# A helical minibinder against a BolA family regulator

Let's begin with a methionine. It sits in a helical part of our target, a BolA family transcriptional regulator from Nitrospinota, with a leucine and an isoleucine for neighbours. From there the site runs across strands and out to loops rich in histidine.

Here is the target: MDTVEVIDKVLKEKISADYVEIIDDSHLHRGHKAAGGGGHYSIKVVSKQFENVDLINCMRMVYSALDDQINGQPKLIHALQIKAYTPSQWAEAH

And here is our starting binder, 92 residues long: SAAAKAEMARRVRLVVQWMIEYIGNKIQKMIAAGTPVEDQLDYLDDNEEVILNNLDFYKSQMSPEDYQKIRQMILDGADFLREMIEEAAANQ

Co-folded model of the target and the binder:
Amino acid sequence: MDTVEVIDKVLKEKISADYVEIIDDSHLHRGHKAAGGGGHYSIKVVSKQFENVDLINCMRMVYSALDDQINGQPKLIHALQIKAYTPSQWAEAH
Amino acid sequence: SAAAKAEMARRVRLVVQWMIEYIGNKIQKMIAAGTPVEDQLDYLDDNEEVILNNLDFYKSQMSPEDYQKIRQMILDGADFLREMIEEAAANQ
């Protein structure tokens, strides 16, 4: 299972994401020199679990859900850019 | 409104503070593990870019003054971490 599939699965399972959009940005960076490897990912994640949750806690929820991929062995994620949306925020933006 | 923009700046400032602390903790672990200095600096530079991009996503939702203050906080935080890396390398 590649990293994009892992992230999608983890976010859907751990934070009940309705929709996950993942862009692998690794080709735009020299991440090959980073200790332990891992890639650059930009993620948009939509979940009802973000409703009435302050922005910092939404960020923490996503980082916590992906902790094994960020800090585990093997390290799959070197740098992670996140935008968290409630379903209504997603609908307004799209 | 000015009140909505101030509230967004407050929320983003908390996120930025948390992300700087997260990166700093990781760098301290890399130093303790003997990770090459170049890898520490690459990690810092790559993740500084992430924080700046996160800030820029909210730029239109805050005053220009608040945006510049938070941007400077990111740059200052990254400079502090860069000095920490360089000091640790000089003491080995």
């Amino acid at each position: 299972m590649d990293t994009v599939e892992v992230i999608d699965k983890v976010l859907k399972e751990k934070i009940s994401a309705d929709y996950v959009e993942i862009i692998d940005d690794s080709h735009l960076h020299r991440g090959h020199k980073a200790a332990g490897g891992g890639g650059h990912y930009s993620i948009k994640v939509v979940s009802k679990q973000f409703e009435n949750v302050d922005l910092i806690n939404c960020m923490r929820m996503v980082y916590s859900a992906l902790d094994d991929q960020i800090n585990g062995q093997p390290k799959l994620i070197h740098a992670l850019q996140i935008k968290a949306y409630t379903p209504s925020q997603w609908a307004e933006a799209h | 409104s000015a009140a909505a923009k101030a509230e967004m700046a407050r929320r983003v400032r908390l996120v930025v503070q948390w992300m700087i602390e997260y990166i700093g903790n990781k760098i301290q672990k890399m130093i303790a593990a003997g990770t090459p200095v170049e890898d520490q600096l690459d990690y810092l530079d790559d993740n500084e870019e992430v924080i700046l991009n996160n800030l820029d996503f909210y730029k239109s939702q805050m005053s220009p003054e608040d945006y510049q203050k938070i941007r400077q906080m990111i740059l200052d935080g990254a400079d502090f971490l860069r000095e920490m890396i360089e000091e640790a390398a000089a003491n080995q």

Binder helix 1 lies against that methionine, M59, and against the target's L55, I56, R60 and Y63. Helix 2 covers the target's strand residues Q81 and K83 and reaches its histidines. Every structure and binding effect we'll discuss is computed, and none is measured. We compare each mutant with the baseline, meaning the best design so far.

## Helix 2, from the methionine to the loops

We start with N54F, in helix 2. Its status: predicted affinity greatly improved over the starting design. The asparagine only grazes the target's M59, Q81 and I82, whereas the phenylalanine settles against L55 and M59. The likely reason is that a nonpolar side chain suits this greasy surface better than an amide, which gives up water for little in return. This mutant becomes our baseline.

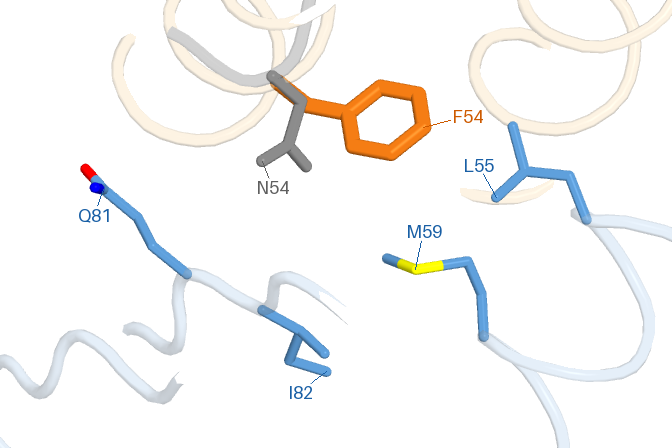
N54F beside target residues L55, M59, Q81 and I82, with the old side chain in gray, the new one in orange and the target's residues in blue. Dashes in these pictures mark polar contacts in a single prediction; the description keeps to bonds found in a majority of the models.

Think of D39L, early in helix 2, as neutral for predicted binding. The aspartate skims the target's K33 and A35. Leucine rests against A35, while binder D46 loses contact with target H40. A little nonpolar contact on this loop seems to buy nothing overall, so we keep D39.

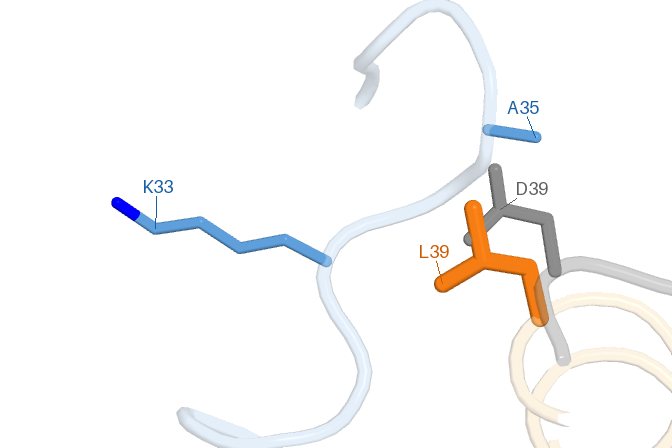
D39L with target residues K33 and A35.

Next door, E38G in the binder is expected to leave affinity about intact. Neither glutamate nor glycine holds a steady contact with the target, which probably explains the tolerance. Elsewhere, binder R11 and N53 ease away from target L55 and Q81, respectively, at no evident cost. The baseline stands.

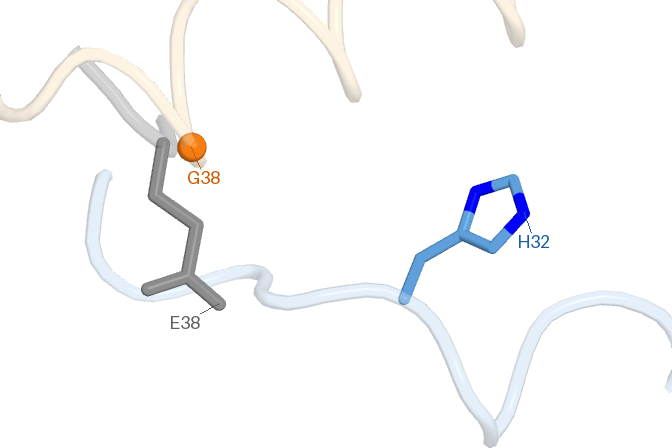
E38G with target residue H32.

In the N47Q mutant, the modelled bond with the target is stronger than in the baseline. Both amides reach from helix 2 to form a hydrogen bond with the backbone of target H78, so the contacts alone don't explain the gain. Perhaps the extra methylene allows a more comfortable geometry. We carry Q47 forward alongside F54.

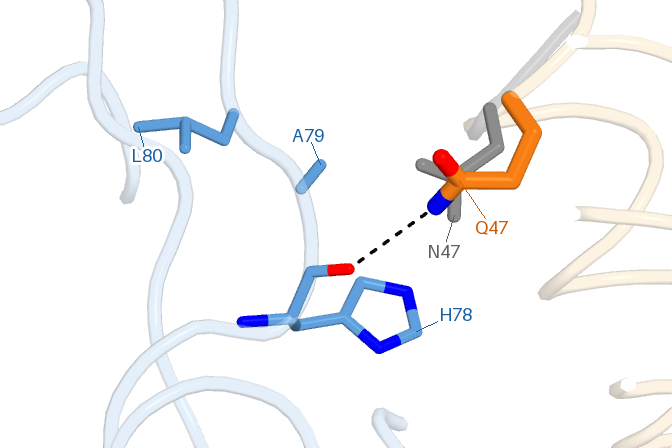
N47Q with target residues H78, A79 and L80.

## The target's helical face and its strands

Over on helix 1, the sequence containing W18F is predicted to bind about as tightly as the baseline. Phenylalanine lies against the target's I56, R60 and Y63, just as tryptophan does, although binder F54 loses touch with target L55. A smaller aromatic ring apparently covers this surface well enough. W18 stays.

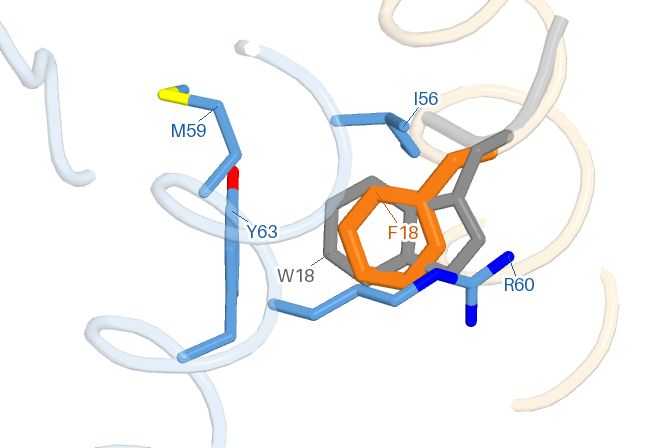
W18F with target residues I56, M59, R60 and Y63.

Once F57A is made, late in helix 2, the computed interaction is preserved at about the baseline level. The phenylalanine leans on target K83, and alanine still reaches that lysine. I infer that the ring adds little here, though with no gain from removing it, we retain F57.

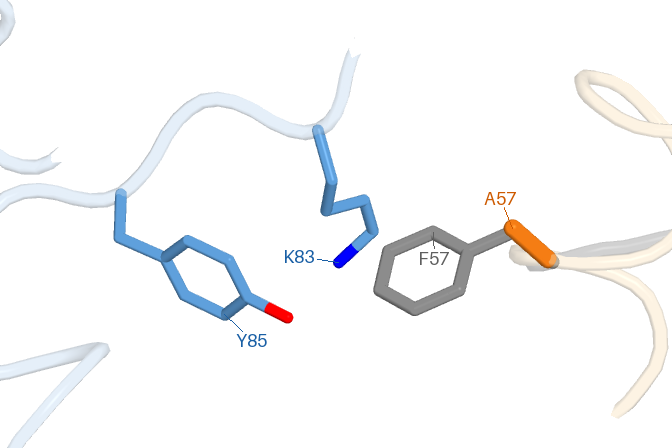
F57A with target residues K83 and Y85.

Now the status of Q47Y: predicted affinity diminished versus the baseline. Tyrosine gives up the hydrogen bond to the target's H78 backbone, bonds to the L80 backbone instead and sits against A79. Elsewhere, binder W18 gains contact with target M59, but binder Y22 loses its hydrogen bond to N71, and binder D46 no longer nestles against H78. Either amide fits this position, so the bulky ring may be shifting the wider interface. We keep Q47.

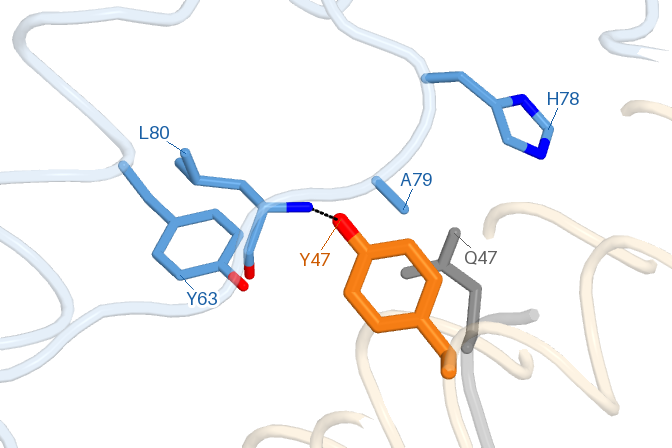
Q47Y with target residues Y63, H78, A79 and L80.

Think of V15L, in helix 1, as a large downgrade to predicted binding. Leucine meets the same target residues as valine: L55, I56 and M59. But notice what happens around it. Binder F54 comes off target M59, and binder R11 and N53 lose their close fit with L55 and Q81. The longer side chain probably acts as a wedge in a space that is already full. V15 remains.

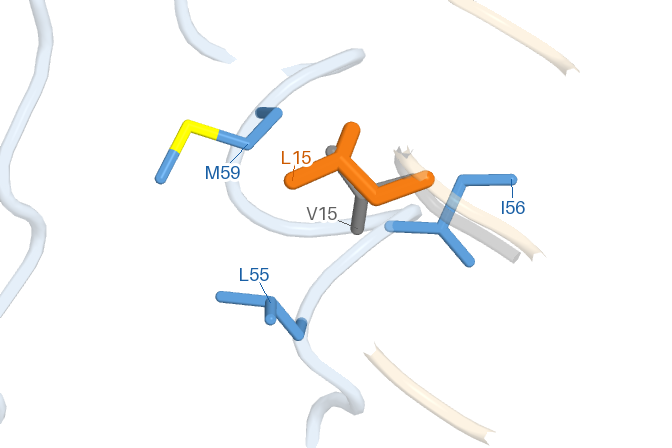
V15L with target residues L55, I56 and M59.

F54L in the binder is expected to leave affinity roughly where it is. Where phenylalanine presses on target L55 and M59, leucine only brushes M59 and I82, and binder L14 picks up contact with target I56. Recall how much poorer the original asparagine is in the predictions. Together, these results suggest that nonpolar character matters more here than the ring itself. We continue with F54.

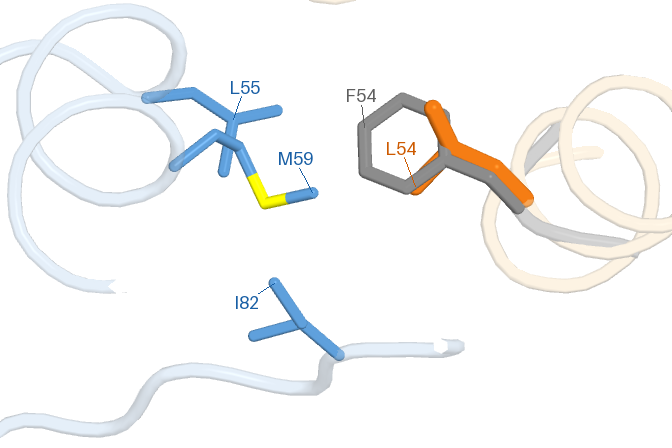
F54L with target residues L55, M59 and I82.

In the W18Q mutant, the predicted hold on the target is far weaker than in the baseline. Glutamine still touches target I56 and makes a hydrogen bond to R60, but the ring's broad contact with R60 and Y63 is gone. Binder Y22 also leaves Y63. Since phenylalanine is tolerated, this spot seems to need a wide nonpolar face that a hydrogen bond cannot replace. We keep the tryptophan.

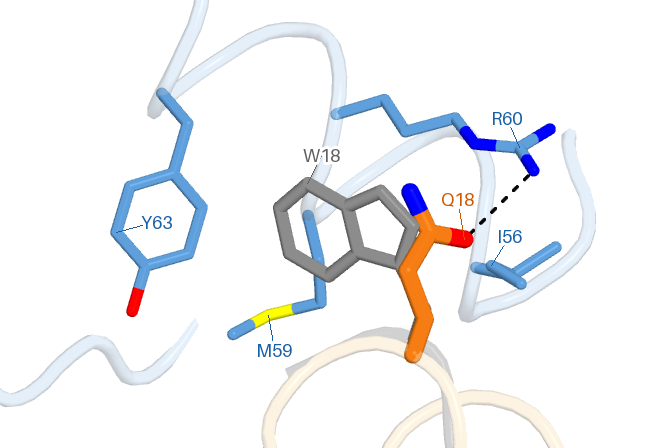
W18Q with target residues I56, M59, R60 and Y63.

The sequence containing N53K, in helix 2, is modelled as binding with essentially unchanged tightness. Asparagine lies against target Q81 and forms a hydrogen bond with it, while lysine hardly reaches it. However, Q81 finds other binder partners, bonding to the backbone of V50 and touching F57, which may compensate. N53 stays in place.

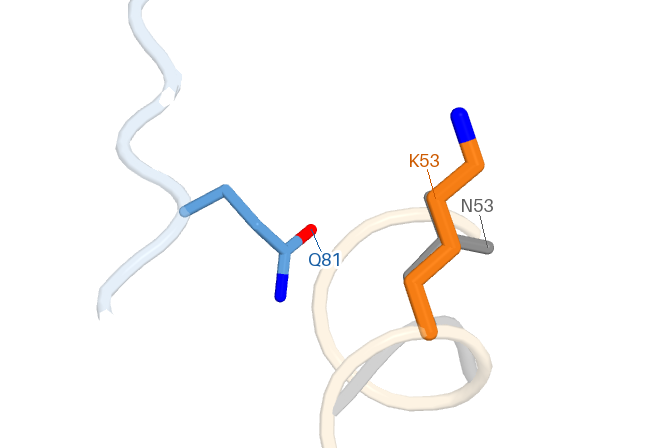
N53K with target residue Q81.

## Early helix 1 and the target's loops

Once R11Q is made in helix 1, the predicted interaction holds about steady. Arginine forms a salt bridge with target D54 and lies along L55. Glutamine loses the salt bridge, keeps the L55 contact and adds a hydrogen bond to that residue's backbone. It looks like an even trade, and the baseline is unchanged.

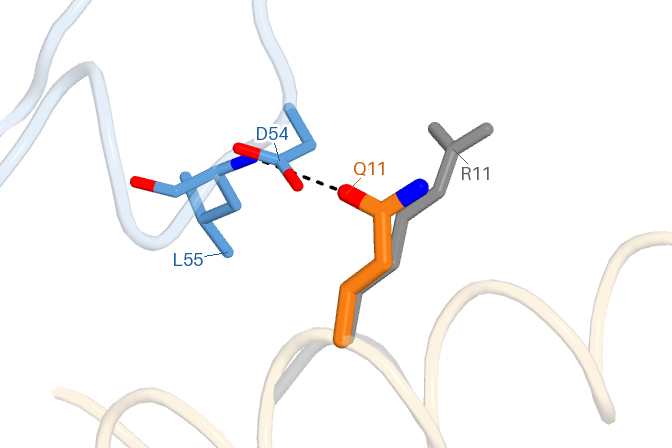
R11Q with target residues D54 and L55.

One residue along comes V12Y, and its status is lower predicted affinity than the baseline. Valine is only just in touch with target L55. Tyrosine makes fuller contact, but binder R11 and Y58 both lose theirs with that same leucine. The new ring plausibly crowds out its neighbours, and we stay with V12.

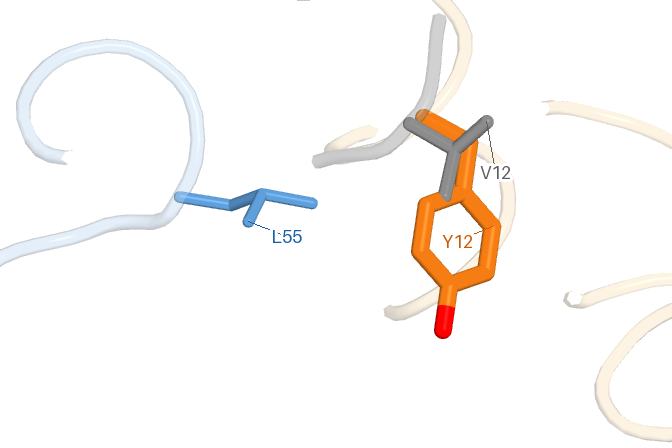
V12Y with target residue L55.

Think of R10K, also in helix 1, as a neutral mutation for computed binding. Arginine has only a glancing contact with target D54, and lysine has no lasting contact at all. The positive charge is conserved, and there seems little else to lose. We leave R10 as it is.

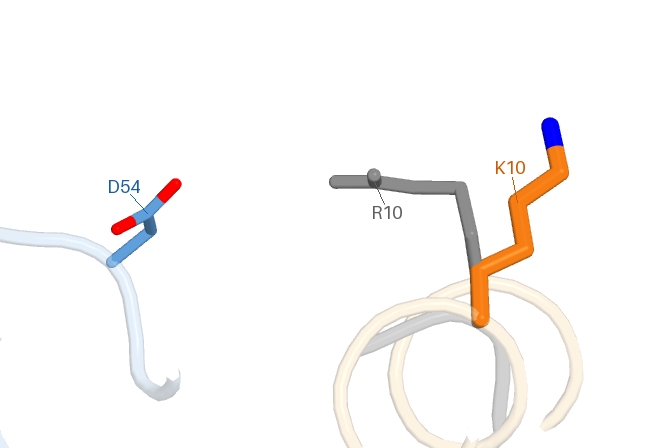
R10K with target residue D54.

Back in the binder's helix 2, D39E is expected to leave affinity much the same. In the current baseline the aspartate rests on target A35, and the longer glutamate finds no steady partner. With leucine also neutral here, this loop contact appears dispensable. D39 is retained.

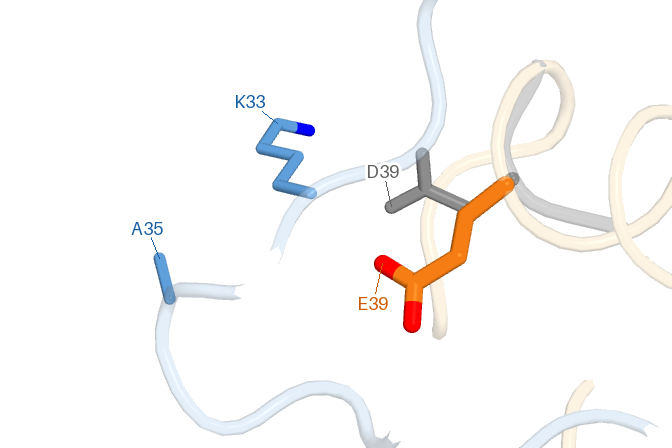
D39E with target residues K33 and A35.

In the V15A mutant, the modelled association is about as strong as in the baseline. Alanine keeps target L55 and I56 but falls short of M59, and binder R11 slips off L55. Set that beside leucine: this helix 1 position seems to forgive a small gap far more readily than extra bulk. Valine stays.

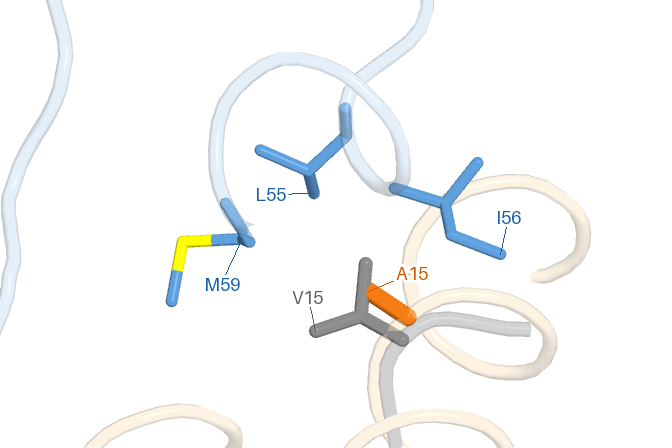
V15A with target residues L55, I56 and M59.

The sequence containing R11H is predicted to bind about as tightly as the baseline. Histidine maintains the contact with target L55 and gives up the salt bridge to D54. As with glutamine, losing that ion pair has no clear cost, perhaps because water competes for the charges. We keep R11.

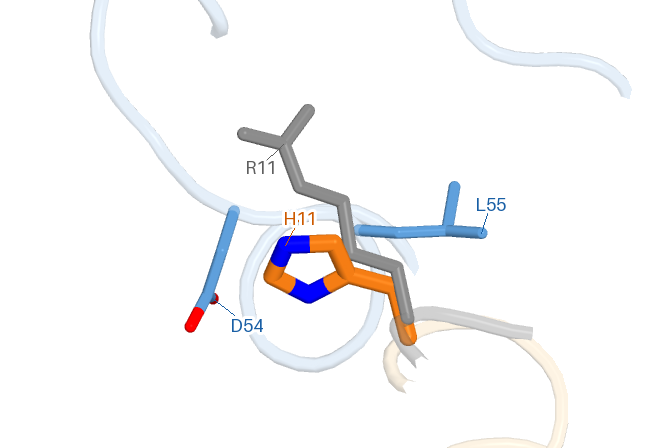
R11H with target residues D54 and L55.

Once D46Y is made in helix 2, the predicted interaction is severely undermined. The aspartate nests among the target's H32, H40 and H78, with hydrogen bonds to H32 and H78. Tyrosine loses those bonds, forms one to target D25, and lies against H40 and A79. Binder D39 also leaves target A35. A compact carboxylate likely suits this histidine cluster in a way that a large neutral ring cannot. D46 stays.

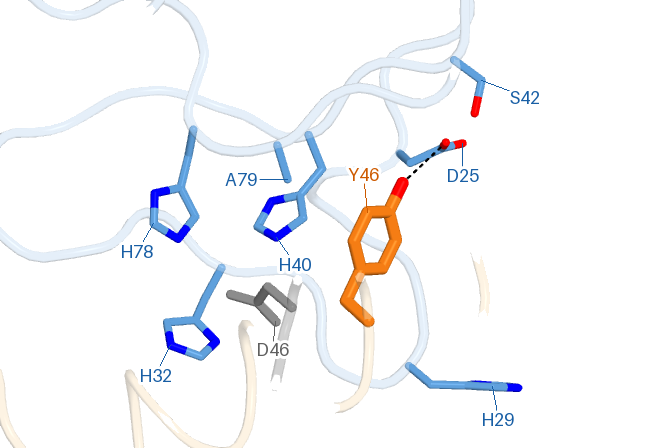
D46Y with target residues including D25, H32, H40, H78 and A79.

## The interface as a whole

The best design overall carries N54F and N47Q, and its predicted binding is far better than that of the starting design.

Here is its sequence: SAAAKAEMARRVRLVVQWMIEYIGNKIQKMIAAGTPVEDQLDYLDDQEEVILNFLDFYKSQMSPEDYQKIRQMILDGADFLREMIEEAAANQ

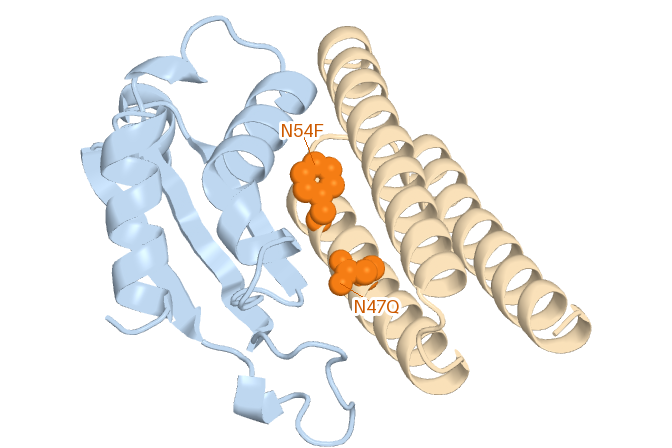
The final complex, with the target in pale blue, the binder in pale orange and the side chains changed by N47Q and N54F as orange spheres.

So what does this target want from a binder? On its helical face, the predictions favor nonpolar side chains sized to the available space. That means phenylalanine or leucine at binder position 54, near target M59, and an aromatic ring at position 18, across I56, R60 and Y63. At position 15, against L55 and I56, it means something small, valine or alanine.

Toward the target's histidines, the predictions favor well-placed polar groups: aspartate at binder position 46 for H32 and H78, and glutamine at 47 for the H78 backbone. Binder positions 10, 11, 38, 39, 53 and 57 tolerate the mutations tried, each made singly, without a predicted gain.

The predictions steer us away from asparagine at binder position 54, glutamine at 18, leucine at 15, and tyrosine at 12, 46 or 47. Each of those tyrosines makes new contacts while other binder residues lose theirs, so when you add bulk against this target, check what happens to the rest of the interface.